# Reading a nanobody's interface with a fimbrial protein

The starting design is a 126-residue nanobody set against a fimbrial protein from Enterobacterales, at a site made mostly of strands.

Target sequence: MMKTVLKATLITALITGPVLAADGNGKVQLSDLHFATAANGLQQIEGTGTNVSGGPVKTVIVKFNLLQNGAVIGNTAAMAENLEPGQQWKLQAPYDSITNKPDSFKVTELTVFNN

Starting nanobody: QVQLQESGGGLVQAGGSLTLSCAVSGLTSSIYYMGWFRQAPGKEREFVAAIKQSDGSTYYTDSVKGRFTISRDNAKNTVFLQMNSLKPEDTAVYYCAALTRRRIPGSSQPILNLYWGQGTQVTVSS

The predicted pose of the binder on its target:
């Protein structure tokens, strides 16, 4: 448990630019990650994802830990499918903001299927 | 509380076969994907195979295509990985993963959660 938690326990800096922390494969790049309120009032993480793999990407999943004062209080994820080479998508990762009041987040995983 | 329980790992000679299984319990949301990842010593965890719940579509990393087959028993929320023609480079801890989805009213984006098992060791000797 403790070793797995170290992967999830972020030695954290603010993640506001391109992120290759997930695996170093160079397949998907994340930028401009930040908290936002969606048009319907729900809280989410927003940003931009880009397929930089040179080929099509069938599925990408980005996992986030939600943090409050450095402690993990929850998690969420975002997903995109069928990205052509070079294609960007608007990343949106809503979370249950009734029970979670995070002050920061950390990308913990970036998972790409089919290449 | 969601739990993933892997089984089926072990020591096998090159060219041999193993079947991994993973049972999911404690779900409060529907499963969108299930899959397998692996982590070799000194390397980052990498994707192996996945199956999409809605249509049964399967996905494989290139190095295992034609040798590994992912399948699912929907009635029991169990996923399997049949590994044939095993090679020493397949040696790793294999992790089961489940991506769940919960819709929220007024949002086009569901809440997603990714859960992991504890891993099962696969060792392929030459």
């Amino acid at each position: 448990m403790m070793k797995t938690v170290l992967k999830a326990t972020l030695i954290t800096a603010l993640i506001t630019g391109p992120v290759l922390a997930a695996d170093g494969n160079g397949k998907v790049q994340l930028s401009d990650l930040h908290f936002a309120t969606a048009a319907n009032g729900l809280q989410q993480i927003e940003g931009t994802g880009t397929n930089v793999s040179g080929g099509p990407v069938k599925t990408v999943i980005v996992k986030f830990n939600l943090l409050q004062n450095g402690a993990v209080i929850g998690n969420t994820a975002a997903m995109a499918e069928n990205l052509e080479p070079g294609q960007q998508w608007k990343l949106q990762a809503p979370y249950d903001s009734i029970t979670n009041k995070p002050d920061s987040f950390k990308v913990t995983e970036l998972t790409v299927f089919n290449n | 509380q969601v739990q993933l329980q892997e089984s089926g790992g072990g020591l096998v000679q090159a060219g041999g076969s193993l079947t991994l299984s993973c049972a999911v319990s404690g779900l409060t949301s529907s499963i969108y994907y299930m899959g397998w990842f692996r982590q070799a010593p000194g390397k980052e965890r990498e994707f192996v195979a996945a199956i999409k719940q809605s249509d049964g579509s399967t996905y494989y990393t290139d190095s295992v295509k034609g040798r590994f087959t992912i399948s699912r028993d929907n009635a029991k929320n169990t996923v399997f990985l049949q590994m044939n023609s095993l090679k020493p480079e397949d040696t790793a801890v294999y992790y089961c993963a489940a991506l769940t989805r919960r819709r929220i009213p007024g949002s086009s984006q569901p809440i997603l959660n990714l859960y992991w098992g504890q891993g099962t060791q696969v060792t392929v000797s030459s």

Numbering runs sequentially along each chain, without an antibody scheme. All structures are computed, and every statement about binding is a prediction from a modeled interface, not a measurement.

The nanobody's CDR1 tyrosines, Tyr32 and Tyr33, and CDR2 Lys52 converge on target Glu81. Binder Tyr33, Phe37, Phe47 and Ala50 gather around target Phe113. The long CDR3 reaches target Leu42, Pro94 and Asp96, then runs past Ala77 and Lys63. Each mutant is made from, and compared with, the best design so far, called the baseline. Changes always refer to binder residues.

## Leu114→Tyr

Q: What follows from Leu114→Tyr, late in CDR3?

A: Predicted binding is far weaker. Leucine rests against target Lys63 and hydrogen-bonds to it through the backbone. With tyrosine, no reliable pose emerges, perhaps because the ring is too bulky here.

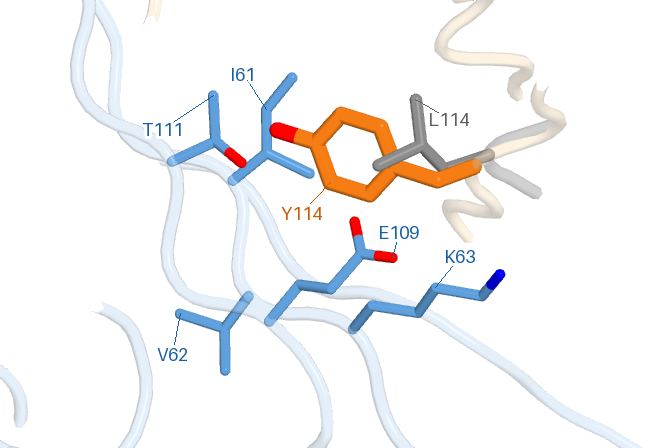
Leu114→Tyr is overlaid on the earlier pose near target Ile61, Lys63 and Glu109, with the old side chain gray, the new orange and target residues blue. Here and below, any dashes link polar atoms that lie close in one sampled model; the description keeps to bonds found in a majority of the models.

## Tyr33→Phe, Arg101→Ala, Leu112→Phe

Q: How does the design fare with Tyr33→Phe in CDR1 and Arg101→Ala and Leu112→Phe in CDR3?

A: It is expected to be a stronger binder and becomes the baseline. Lacking a hydroxyl, Phe33 gives up hydrogen bonds to target Thr59 and Glu81 and trades contact with Met79 for Ile61. Phe112 keeps the backbone bond to target Ala77 and still covers Met79. Neither residue at 101 makes steady contact. Better nonpolar packing may help, but no single change can be credited.

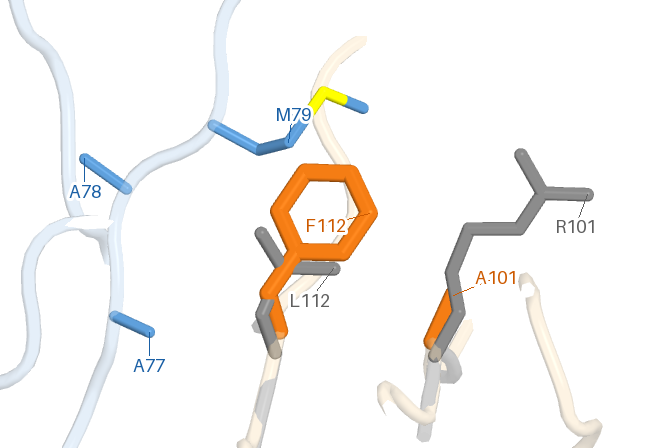
Leu112→Phe and Arg101→Ala are shown with target Ala77, Ala78 and Met79.

## Tyr32→Asn, Asn113→Val

Q: What happens when Tyr32→Asn in CDR1 joins Asn113→Val in CDR3?

A: Predicted binding is much weaker. In the baseline, Tyr32 lies against target Met79 and hydrogen-bonds to Glu81, while Asn113 bonds to target Asn75. The mutant cannot be placed with confidence, and either change could be responsible.

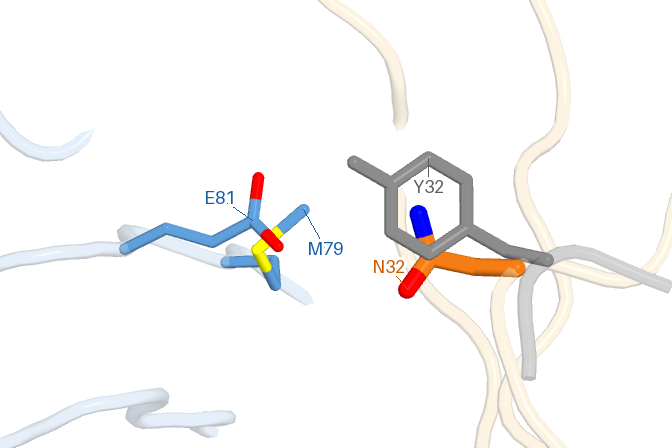
Tyr32→Asn is overlaid on the earlier pose beside target Met79 and Glu81.

## Tyr59→Ser, Arg102→Tyr, Ser107→Tyr

Q: What comes of Tyr59→Ser in CDR2 with Arg102→Tyr and Ser107→Tyr in CDR3?

A: Predicted binding is about the same, so the baseline stays. Ser59 exchanges packing against target Lys58 for a hydrogen bond to Asn115, and Tyr102 loses the salt bridge to target Asp96. Where serine only grazes target Asn40, Tyr107 spreads across Ala38, Asn40, Leu42 and Pro94 and bonds to Gln44. Gains and losses may cancel.

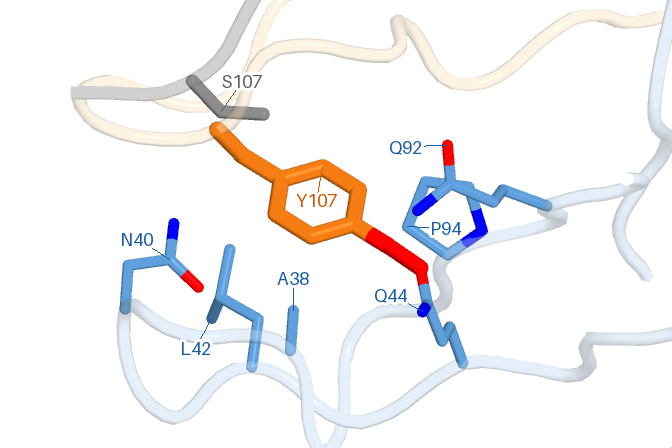
Ser107→Tyr is shown among target Ala38, Asn40, Leu42, Gln44 and Pro94.

## Ser108→Asp, Asn113→Lys

Q: Where do Ser108→Asp and Asn113→Lys, both in CDR3, leave the design?

A: Predicted binding is stronger, and both changes enter the baseline. Ser108 has no steady partner, and Asp108 only brushes target Gln92. Lys113 lies against target Asn75 in place of asparagine's hydrogen bond. Its long chain may supply useful packing, though the two changes cannot be separated here.

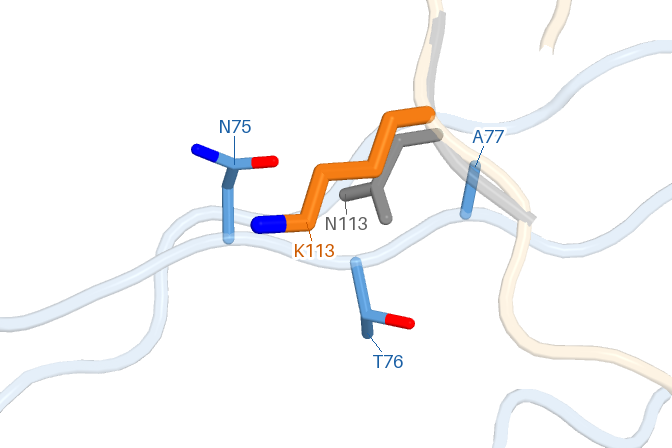
Asn113→Lys is shown beside target Asn75, Thr76 and Ala77.

## Tyr32→His, Pro105→Lys

Q: How do Tyr32→His in CDR1 and Pro105→Lys in CDR3 affect binding?

A: This mutant is expected to be a weaker binder. His32 keeps contact with target Met79 but loses both the packing and the hydrogen bond at Glu81, plausibly because it is shorter. Either residue at 105 just skims target Asn40, although losing proline could also loosen the loop.

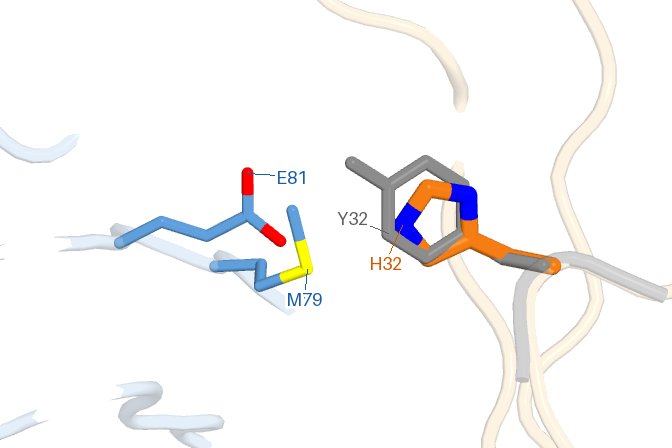
Tyr32→His is shown with target Met79 and Glu81.

## Pro110→His

Q: What is the effect of Pro110→His in CDR3?

A: Predicted binding is weaker. Both residues make only glancing contact with target Pro94. Elsewhere, binder Ile104 gains contact with Pro94 and binder Gln109 bonds to target Gln44, but the salt bridge from Arg102 to target Asp96 disappears. This suggests that proline helps set the loop's shape.

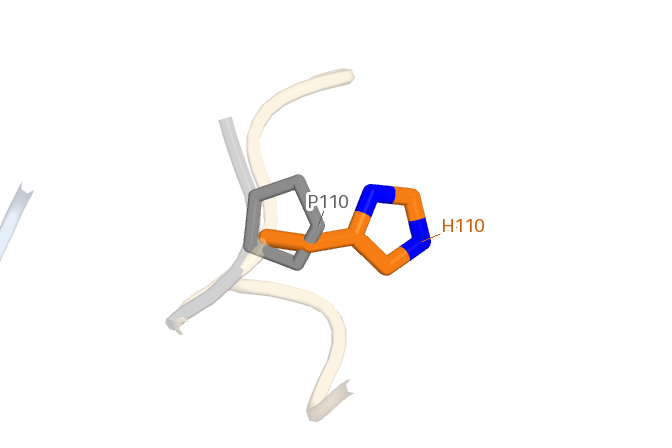
Pro110→His is shown with no target residue close enough to draw.

## Lys113→Thr

Q: What does Lys113→Thr do in CDR3?

A: A weaker binder is expected. Threonine hardly reaches target Asn75, which lysine lies against. Binder Tyr32 also loses packing against target Glu81, as does binder Phe37 against target Phe113. A short, branched side chain seems to suit this position less well.

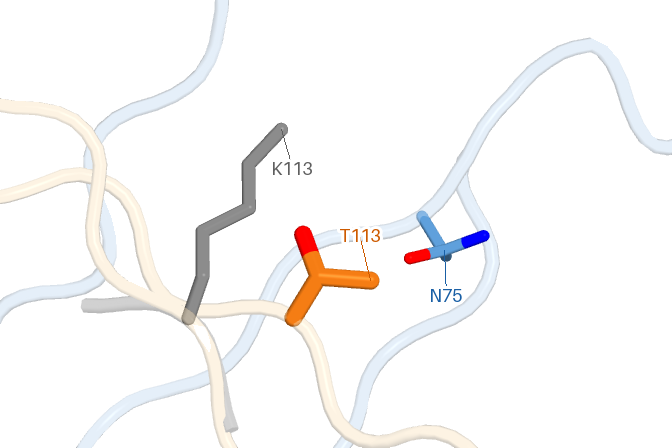
Lys113→Thr is shown beside target Asn75.

## Phe33→Tyr, Ala101→Arg, Phe112→Leu

Q: What if Phe33→Tyr, Ala101→Arg and Phe112→Leu restore these starting CDR1 and CDR3 residues?

A: Predicted binding is essentially unchanged, and the baseline is kept. Tyr33 regains its bonds to target Thr59 and Glu81, Leu112 retains the backbone bond to target Ala77, and Arg101 still has no steady partner. The contacts do not explain why the earlier advantage vanishes, but with Asp108 and Lys113 present either set appears acceptable.

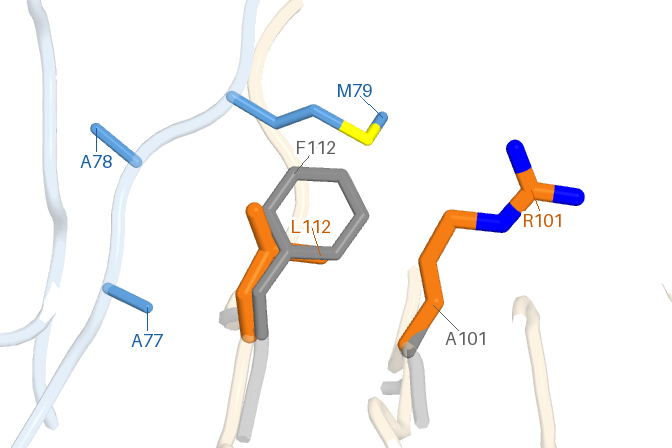
Phe112→Leu and Ala101→Arg are shown with target Ala77, Ala78 and Met79.

## Phe112→Ile

Q: How does Phe112→Ile in CDR3 compare with the baseline?

A: Predicted binding is far weaker. Phenylalanine pairs backbone to backbone with target Ala77 and covers Met79, whereas the isoleucine mutant has no dependable pose. Since leucine is tolerated, shape is the likely issue: isoleucine branches next to the backbone and may crowd that pairing.

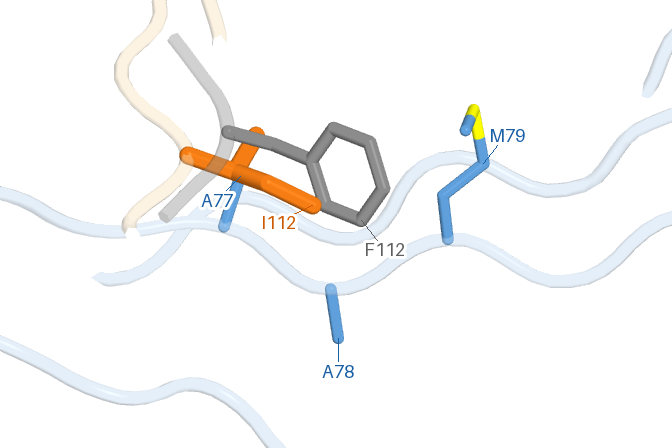
Phe112→Ile is shown near target Ala77, Ala78 and Met79.

## Tyr32→Leu, Asp108→Gly, Leu114→Phe

Q: What results from Tyr32→Leu in CDR1 with Asp108→Gly and Leu114→Phe in CDR3?

A: The mutant is expected to be a much weaker binder. Leu32 touches target Met79 but loses Glu81, and Gly108 loses the faint contact with target Gln92. Phe114 meets target Ile61, Lys63 and Ala77, its backbone bond moving from Lys63 to Asn75. The pose shifts, taking binder Phe37 off target Thr111 and Phe113, and Tyr59 off target Lys58. Added contact in one place can accompany losses across the interface.

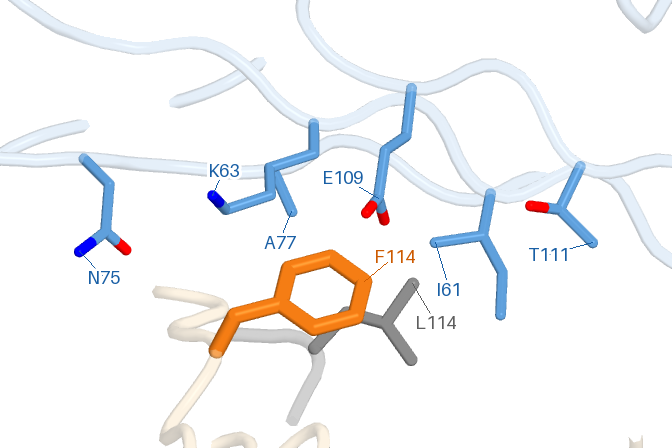
Leu114→Phe is shown among target Ile61, Lys63, Asn75 and Ala77.

## Phe33→Trp, Asp108→Tyr

Q: What is the outcome of Phe33→Trp in CDR1 plus Asp108→Tyr in CDR3?

A: Predicted binding is much weaker. The nanobody adopts a different pose, with Trp33 meeting target Asp96 and Ile98 instead of Thr59, Ile61 and Phe113. Tyr108 loses the light touch on target Gln92. Tryptophan may be too large for the original site, but it is not tested alone.

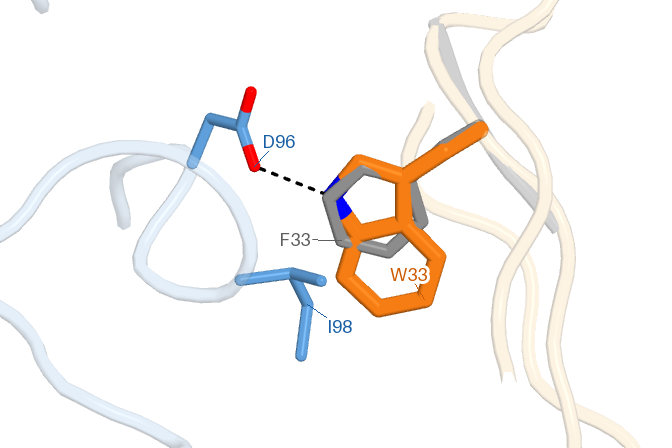
Phe33→Trp is shown near target Asp96 and Ile98, with the old binder overlaid on the new pose.

## Tyr32→Leu

Q: What does Tyr32→Leu in CDR1 do by itself?

A: Predicted binding is far weaker, and no trustworthy pose is found. Leucine offers neither the ring that lies against target Met79 and Glu81 nor the hydroxyl for bonding to Glu81. This change alone is enough for a large loss, suggesting that nonpolar bulk cannot stand in for tyrosine.

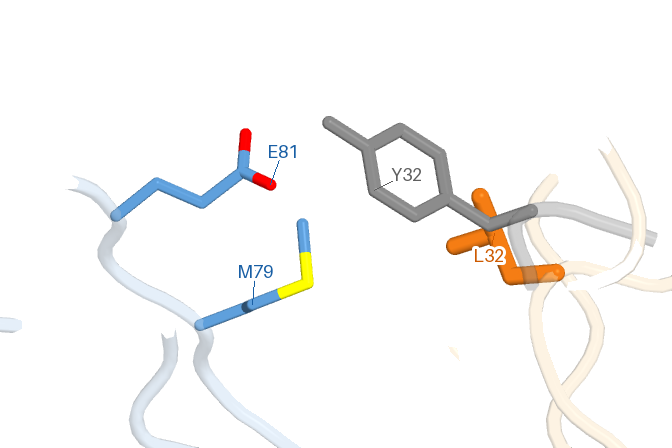
Tyr32→Leu is shown near target Met79 and Glu81.

## Phe33→Leu, Tyr59→Leu, Phe112→Ser

Q: How do Phe33→Leu, Tyr59→Leu and Phe112→Ser, one in each CDR, fare together?

A: A far weaker binder is expected, and its placement is uncertain. The changes remove rings that meet target Ile61 and Phe113, Lys58 and Asn115, and Ala77 and Met79, respectively. Lost packing is a plausible cause, but the blame cannot be apportioned.

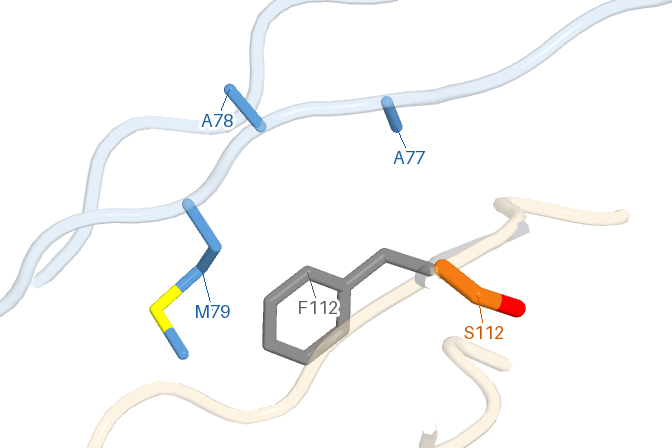
Phe112→Ser is overlaid on the earlier pose near target Ala77, Ala78 and Met79.

## Tyr59→Met

Q: What follows from Tyr59→Met in CDR2?

A: Predicted binding is stronger, and this mutant becomes the baseline. Methionine keeps the contact with target Lys58 and exchanges Asn115 for Phe113. Its flexible, nonpolar chain probably fits against that aromatic ring better than tyrosine does.

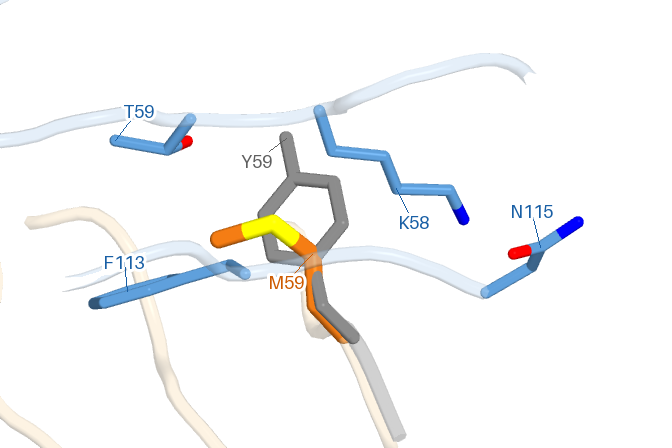
Tyr59→Met is shown with target Lys58, Thr59, Phe113 and Asn115.

## Leu99→Asn, Lys113→Glu, Leu114→Pro

Q: What happens with Leu99→Asn, Lys113→Glu and Leu114→Pro, all in CDR3?

A: Predicted binding is much weaker, and the model settles on no convincing pose. In the baseline, both leucines contact target Ile61, and Lys113 meets target Asn75. Added polarity at 99, reversed charge at 113 and a constrained backbone at 114 could each contribute.

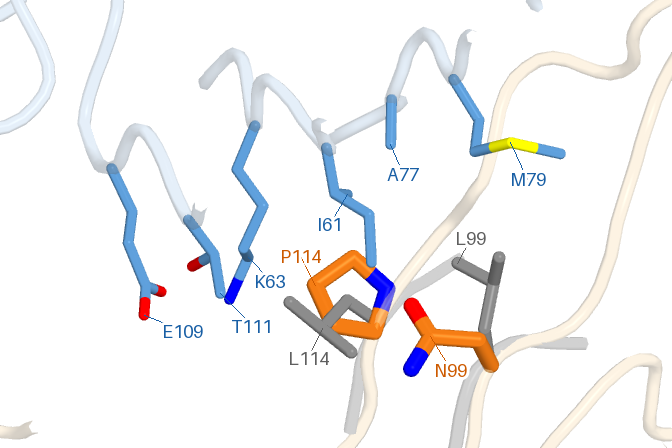
Leu114→Pro and Leu99→Asn are overlaid on the earlier pose near target Ile61, Lys63, Ala77 and Met79.

## The best design

The best design is the Tyr59→Met mutant, which also carries Tyr33→Phe, Arg101→Ala, Ser108→Asp, Leu112→Phe and Asn113→Lys. Its interface is modeled with confidence, and its predicted binding is far stronger than the starting design's.

Final nanobody: QVQLQESGGGLVQAGGSLTLSCAVSGLTSSIYFMGWFRQAPGKEREFVAAIKQSDGSTMYTDSVKGRFTISRDNAKNTVFLQMNSLKPEDTAVYYCAALTARRIPGSDQPIFKLYWGQGTQVTVSS

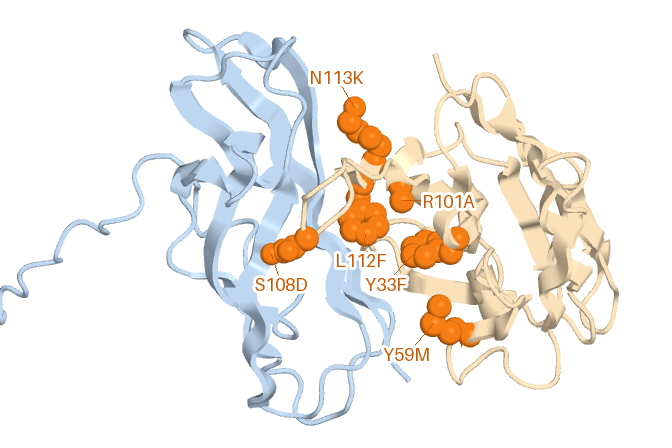
The final complex shows the target in pale blue, the binder in pale orange and side chains that differ from the start as orange spheres.

## What this target wants

The predictions favor tyrosine at binder position 32, covering target Met79 and bonding to Glu81, which also forms a salt bridge with binder Lys52. They favor nonpolar cover for target Phe113 and Ile61, supplied by binder Phe33, Phe37, Phe47, Met59, Leu99 and Leu114. Tyrosine also serves at 33.

In CDR3, they favor phenylalanine or leucine at 112, paired through the backbone with target Ala77, and lysine over threonine at 113 beside target Asn75. Pro110 appears to support the loop that brings Arg102 to target Asp96.

The clearest changes to avoid, each tested alone, are leucine at 32, histidine at 110, isoleucine at 112, threonine at 113 and tyrosine at 114. Tryptophan at 33 and phenylalanine or proline at 114 are suspect, though seen only in combination. Overall, the predictions favor side chains that fit the existing pose over ones that simply add bulk.